The target was a MarR family DNA-binding transcriptional regulator from Bacillota.

Target sequence: MRQFNESVGIEVRTLNNMIFRTLFAYEASRGVDEVTVMHGWIIGFIYENPSREIFQKDIEAEFSIAKSTVTGILKLMEKKGYIVRESVERDARLKKLVLTQKGRELHEGTVKNLDKLEKNIREGISDDELQLFFRLVHQMKLNLEDHNER

Starting binder: SSSSSSESIEELLDIAERIEDVLSRPMDEENREEIRELMKEFEEVLEKSDISPDTKEFLELFIKVLEDYLDAGDIENLSFFAQFLIVFIENLQ

The two are predicted to dock like this:
């Protein structure tokens, strides 16, 4: 017999899946395929660090992904024309990752779609209700951090 | 990809959903082993599929991302990206 009539975990998972489906649909409406949507987290990382030289090891560390896996992803992104590798002056063997104009425009379009998603998901919800929602979610995260082992 | 590959896509989706189901349980060594077997099954089905080469290459890389998170014990990211994988495969149909 279940102790609770409703599950926080089920509702969060359901909402998250709906958010993903909505993002895929928004990206598709501007001609971005599903594979390209999946590049967004790495492209976004490079885009949001414009004054920093980003190397493959930085991707490995930021996302905790193995070197061989990152190598494969970066080759695919390079093949699609979103990034290039450039030598740095201090050591020609070091290759920094640089977004192409195509890569920058891809990310900028995704940001606009994320903003659209945020606006739509908030529709019909008052500011007071949103503040309560954010406070409740924050408390739930704190409860799990106290008991969660990684 | 609009005709004969739909059977392979449904099989991949079933495996991804089973991975996510195991992830919803307490994570012990038995469940970790089950996830590894499902990932291997996913790779085997994918290799034999007639899905487009670009999509196949991507899915091969994505399953490696999941393996890396499983190996690192990062169950939160593993669960997040497994859910994302399911949605990705659904959109291939």
């Amino acid at each position: 017999m279940r102790q609770f009539n409703e599950s926080v975990g089920i509702e969060v998972r359901t909402l998250n899946n709906m958010i993903f489906r909505t993002l895929f649909a928004y990206e598709a409406s501007r001609g971005v395929d599903e594979v390209t949507v999946m590049h967004g987290w790495i492209i976004g990382f490079i885009y949001e660090n414009p004054s920093r030289e980003i190397f493959q090891k930085d991707i490995e560390a930021e996302f905790s992904i193995a070197k061989s896996t990152v190598t494969g992803i970066l080759k695919l992104m390079e093949k699609k024309g979103y990034i290039v590798r450039e030598s740095v002056e201090r050591d020609a063997r070091l290759k920094k990752l640089v977004l192409t104009q195509k890569g920058r425009e891809l990310h900028e379009g995704t940001v606009k779609n994320l903003d659209k998603l945020e606006k739509n998901i908030r529709e019909g919800i008052s500011d007071d209700e949103l503040q309560l929602f954010f406070r409740l979610v924050h408390q739930m995260k704190l409860n799990l951090e106290d008991h969660n082992e990684r | 990809s609009s005709s004969s590959s739909s059977e392979s896509i449904e099989e991949l989706l079933d495996i991804a959903e089973r991975i996510e189901d195991v992830l919803s349980r307490p994570m012990d060594e038995e469940n970790r082993e089950e996830i590894r077997e499902l990932m291997k099954e996913f790779e085997e089905v994918l290799e034999k599929s007639d899905i487009s080469p670009d999509t196949k290459e991507f899915l091969e890389l994505f399953i490696k991302v999941l393996e890396d998170y499983l190996d690192a014990g990062d169950i939160e990211n593993l669960s997040f990206f497994a859910q994302f994988l399911i949605v990705f495969i659904e959109n291939l149909q």

Every structure and binding outcome here came from computational prediction, not from measurement.

## Candidate 1

Our calculations indicated that binder mutations F58L, D68K and F88M together strongly disfavored complex formation. In the starting binder, F58 and F88 had rested against the target's V35 and M38, while D68 had hydrogen-bonded to its T69 and A66 backbone. The variant could not be placed reliably, so the cause stayed unclear, though a positive lysine would be a poor substitute for that hydrogen-bond acceptor.

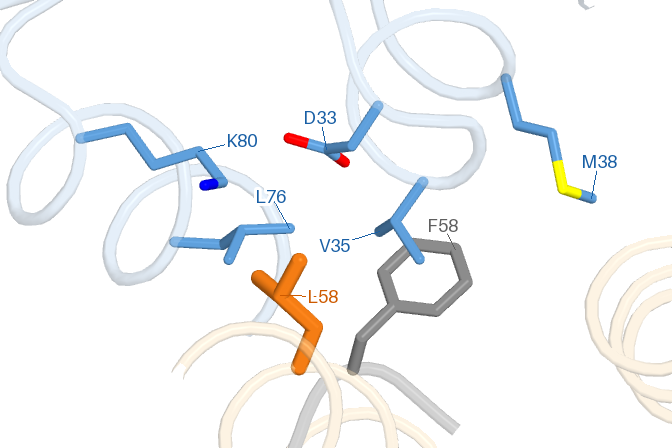
F58L near target V35, M38 and L76, with the old side chain gray, the new one orange and target residues blue. In every panel, a dashed line is a polar contact in that particular model; some don't hold up in repeat predictions, and the text doesn't count them.

## Candidate 2

For F88L alone, the predicted verdict was an improved binder. The smaller leucine traded the target's E34, V35 and M38 for its F24, and binder F84 picked up target W41. Leucine may have fitted this hydrophobic stretch more comfortably than a rigid ring. This became the current lead.

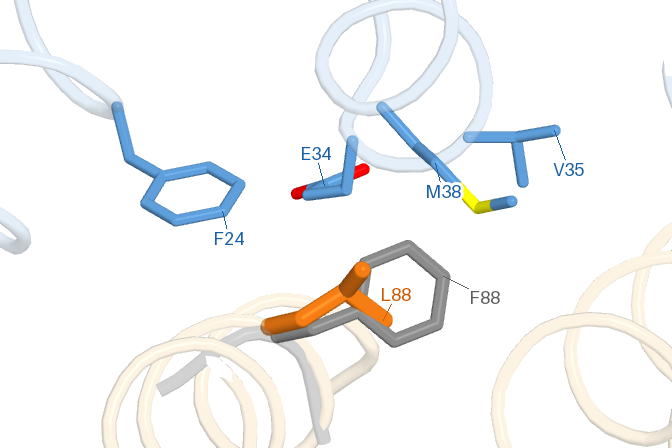
F88L with target F24, E34, V35 and M38.

## Candidate 3

F58Y, L61F and D68I gave much weaker computed binding than the current lead. No trustworthy binding arrangement emerged. Binder L61 had nestled against target G72, I73 and L76, where a ring might have been too bulky, and isoleucine could not supply D68's side-chain hydrogen bonds. Either could have contributed.

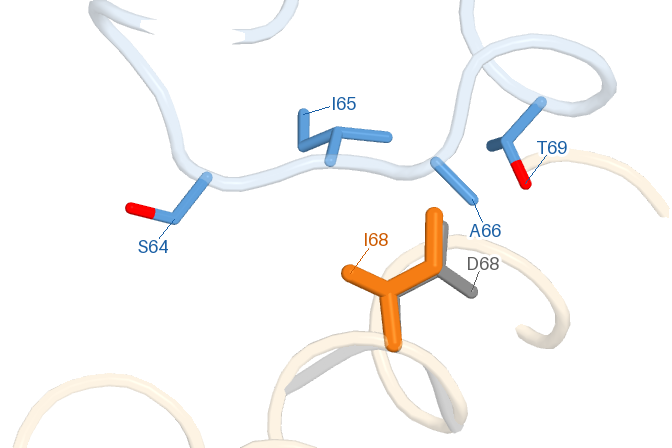
D68I laid onto the earlier design's pose, beside target S64, I65, A66 and T69.

## Candidate 4

With L92M applied, predicted binding stayed about flat. Near the binder's C terminus, leucine had only grazed target E34. Methionine lay against it and added a backbone hydrogen bond, but these peripheral contacts apparently mattered little. The current lead was kept.

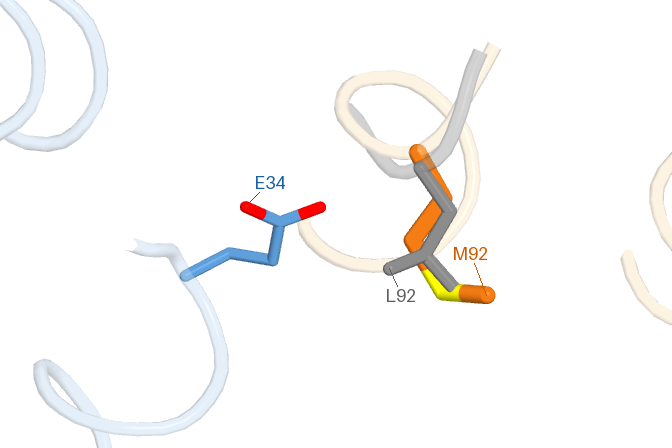
L92M beside target E34.

## Candidate 5

Our calculations indicated that E20Y, Y69V and F84V disfavored complex formation. In the binder's first helix, Y20 touched target R13 but lacked glutamate's salt bridge. V69 lost tyrosine's hydrogen bond to the target's F63 backbone. Binder F84 had spanned target F20, F24, V37 and W41, whereas valine reached only F20. Each loss plausibly hurt, and the current lead stood.

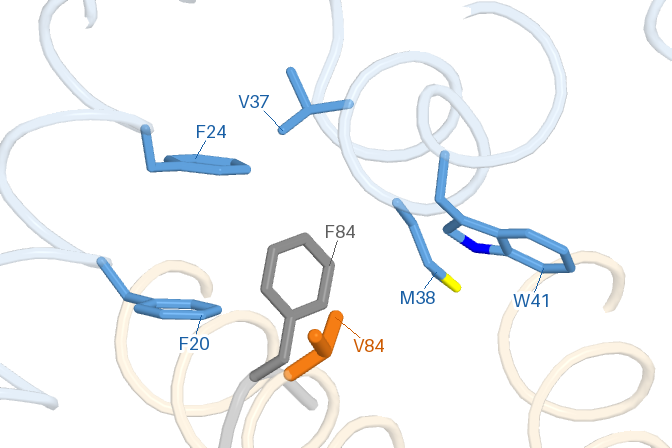
F84V with target F20, F24, V37, M38 and W41.

## Candidate 6

The modelled verdict on D68V, F80M and Q83F was a badly impaired binder, and it had no dependable pose. In the current lead, F80 had lain against target F20 and W41, and Q83 had hydrogen-bonded to target N16. The nonpolar replacements at 68 and 83 could not make side-chain hydrogen bonds, but blame could not be assigned.

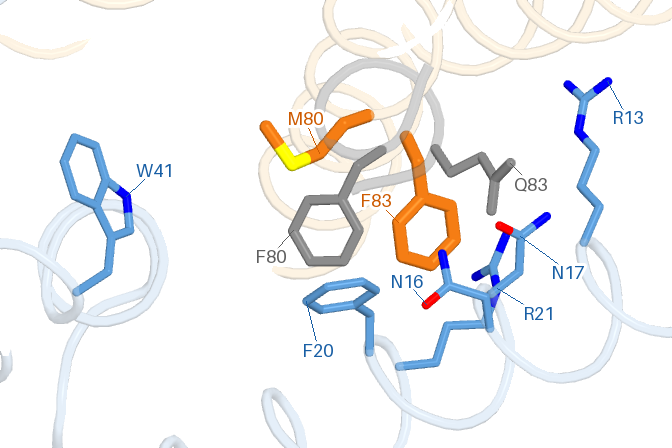
Q83F and F80M near target R13, N16, F20 and W41.

## Candidate 7

S5V, F58A and L92M gave far tighter computed binding. Alanine at 58, in the binder's third helix, still touched target V35 and M38, and its backbone now hydrogen-bonded to target H39. Nearby, binder L59 gained target M38 and binder F62 gained H39, although contacts with target W41 were lost.

Removing the ring may have let this helix settle closer. V5 had no lasting target contact and L92M alone had been neutral, which pointed toward F58A without isolating it. All three mutations were carried into the current lead.

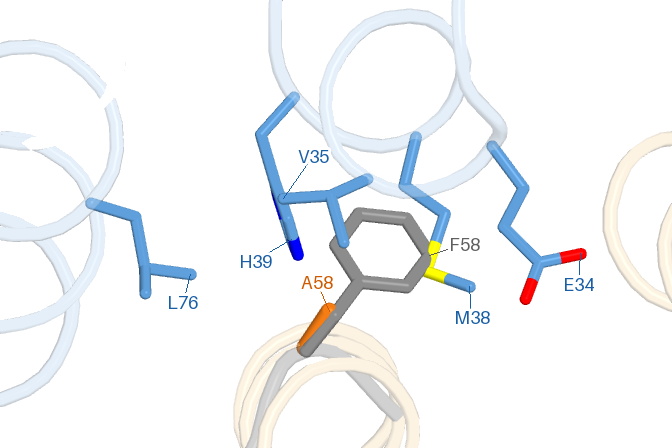
F58A with target V35, M38 and H39.

## Candidate 8

With Q83V applied, predicted binding hardly moved. This fourth-helix position exchanged a hydrogen bond to target N16 for nonpolar contact with target F20. The trade appeared roughly even, suggesting that the hydrogen bond was dispensable. The current lead kept its glutamine.

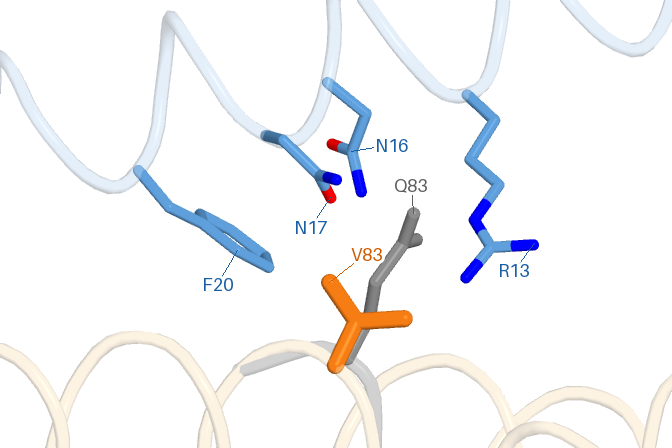
Q83V near target N16, N17 and F20.

## Candidate 9

Our calculations indicated that D54P, F62S and E90S worked against complex formation. The binder's D54 and E90 lost their salt bridges to target K79 and R21, respectively. Serine at 62 hydrogen-bonded to target H39, but no longer covered M38 and H39 as the ring had. A few new contacts elsewhere apparently did not compensate, and the current lead stayed.

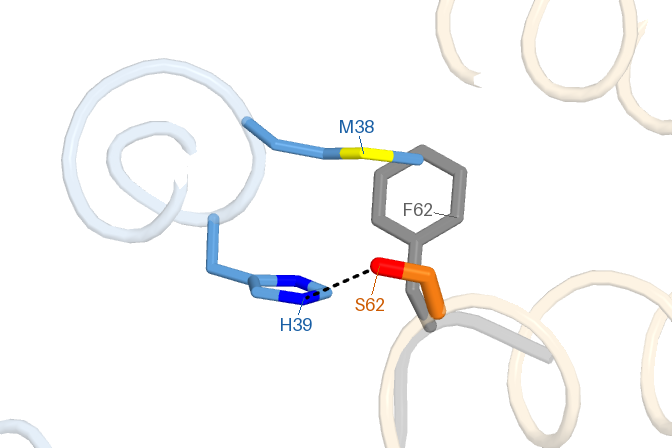
F62S beside target M38 and H39.

## Candidate 10

For L61R, F80Y and E90M, the predicted verdict was a severely impaired binder. Arginine at 61 kept target G72 but lost I73 and L76, nonpolar neighbors ill suited to a charge. Y80 touched target F20 much as phenylalanine had, while M90 gave up the salt bridge to target R21. None was retained.

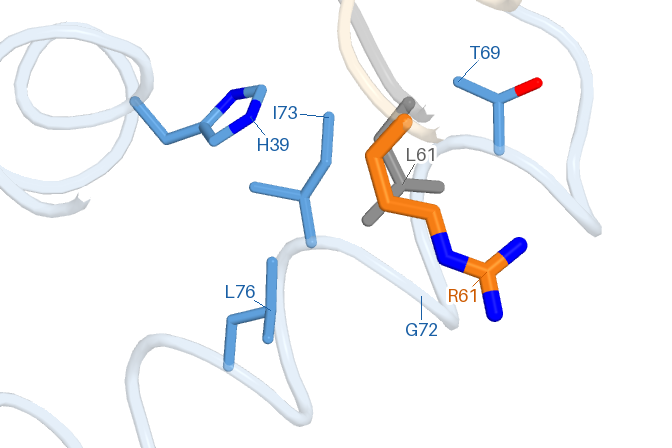
L61R with target G72, I73 and L76.

## Candidate 11

L61S, F80Y and F84L produced much weaker computed binding than the current lead. Serine at 61 left the target's G72, I73 and L76 and hydrogen-bonded to its H39, while binder A58 lost its own bond to H39. L84 no longer reached target V37, and Y80 stayed on target F20. Losing leucine's packing at 61 was a plausible cause, though this candidate and the previous one also shared F80Y.

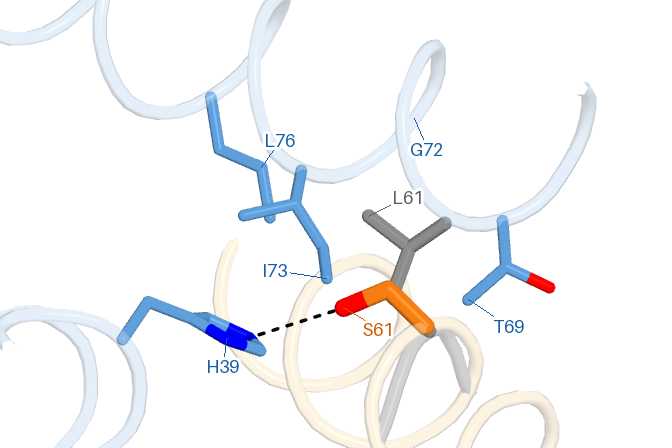
L61S with target H39, G72, I73 and L76.

## Candidate 12

With E57L, D68L and N91K applied, predicted binding fell steeply and the binder shifted position. L68 touched target F63, without aspartate's hydrogen bonds to A66 and T69. Position 57 moved from target L76 to T69, G72 and I73, and K91 met target F24 and E34. The shift suggested that D68 had helped hold the helix in register. The current lead was unchanged.

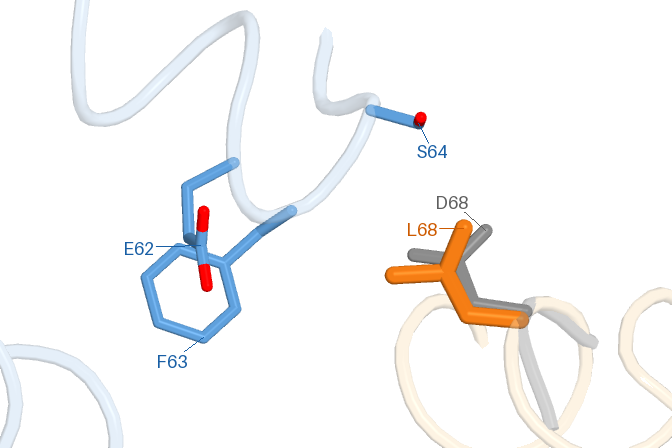
D68L near target E62, F63 and S64, with the old binder laid onto the new pose.

## Candidate 13

Our calculations indicated that D68S, F80W and L88H weighed heavily against complex formation. Serine at 68 kept the hydrogen bond to the target's A66 backbone but lost the one to T69. W80 remained on target F20, and H88 placed a polar ring against target F24, M38 and E34. The contacts changed too little to fully explain so large a drop, and the current lead remained.

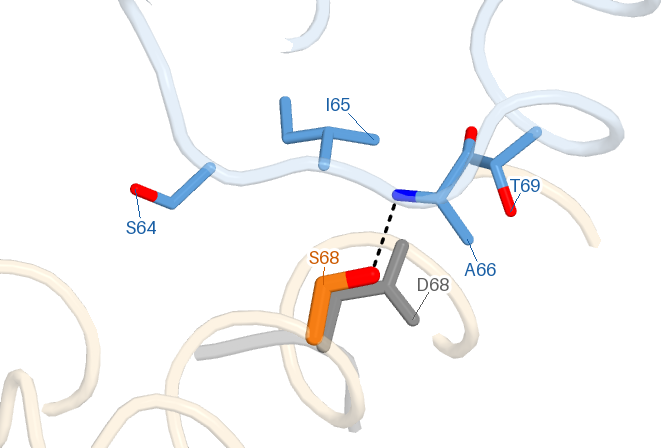
D68S with target I65, A66 and T69.

## Candidate 14

The modelled verdict on E20S, T55I and A58F was an impaired binder. S20 lost the salt bridge to target R13, and I55 lost threonine's hydrogen bond to target E34. Restoring the ring at 58 coincided with the loss of the H39 backbone-mediated bond and of contacts from binder L59 and F62 to target M38 and H39, respectively. That supported the idea that bulk here held the helix away. The current lead kept alanine.

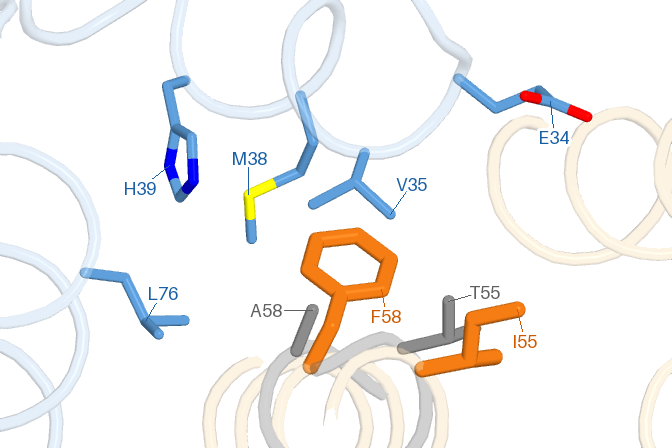
A58F and T55I near target E34, V35, M38 and H39.

## Candidate 15

D68E, N77R and N91F gave tighter computed binding. Glutamate at 68 preserved the hydrogen bonds to target T69 and the A66 backbone. Binder N77 had made no consistent contact, but arginine reached the backbone of target E62 and F63 with hydrogen bonds. Binder N91 had only brushed target F24, whereas phenylalanine lay against F24, A25 and A28. The gain probably came from extending the interface while preserving its polar anchor, though no mutation was tested alone. All three entered the current lead.

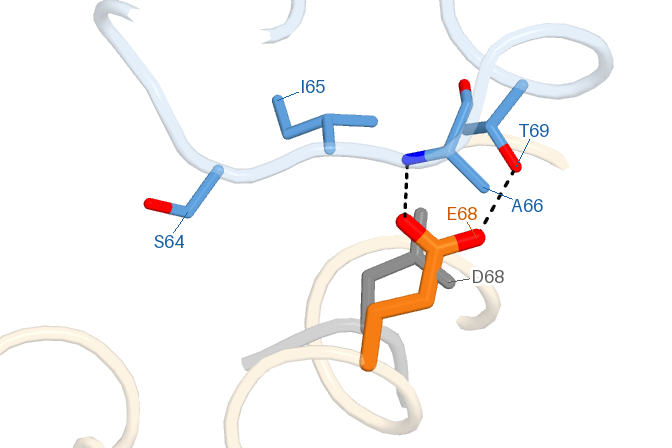
D68E with target S64, I65, A66 and T69.

## What the target wanted

Candidate 15 was the best design overall, predicted to bind far better than the start. It carried S5V, F58A, D68E, N77R, F88L, N91F and L92M.

Final binder: SSSSVSESIEELLDIAERIEDVLSRPMDEENREEIRELMKEFEEVLEKSDISPDTKEALELFIKVLEEYLDAGDIERLSFFAQFLIVLIEFMQ

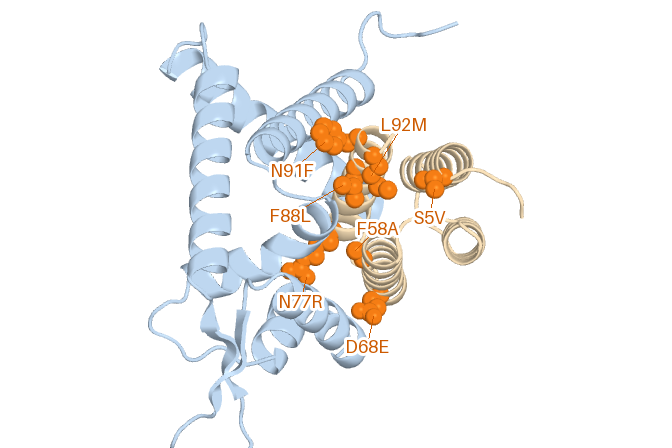
The whole final complex, with the target pale blue, the binder pale orange and side chains that differ from the start as orange spheres.

The predictions favored an interface carried by the binder's third and fourth helices. On the third, they favored a small residue at 58 against target V35 and M38, leucine at 61 against target G72, I73 and L76, and an aromatic ring at 62 over target M38 and H39. Position 68 did best with an acid able to hydrogen-bond to both target T69 and the A66 backbone, alongside binder Y69 bonding to the target's F63 backbone.

On the fourth helix, they favored hydrophobic cover for the target surface around F20 and F24: phenylalanine at 80, 84 and 91, valine at 87 and leucine at 88. Binder R77 added backbone hydrogen bonds, and binder E20, D54 and E90 paired with target R13, K79 and R21. Positions 83 and 92 tolerated substitution.

The predictions argued against bulk at 58, polar or charged residues at 61, a smaller side chain at 84, a non-acidic residue at 68 and removal of the salt bridges. Because those changes came in combinations, each warning remained an inference.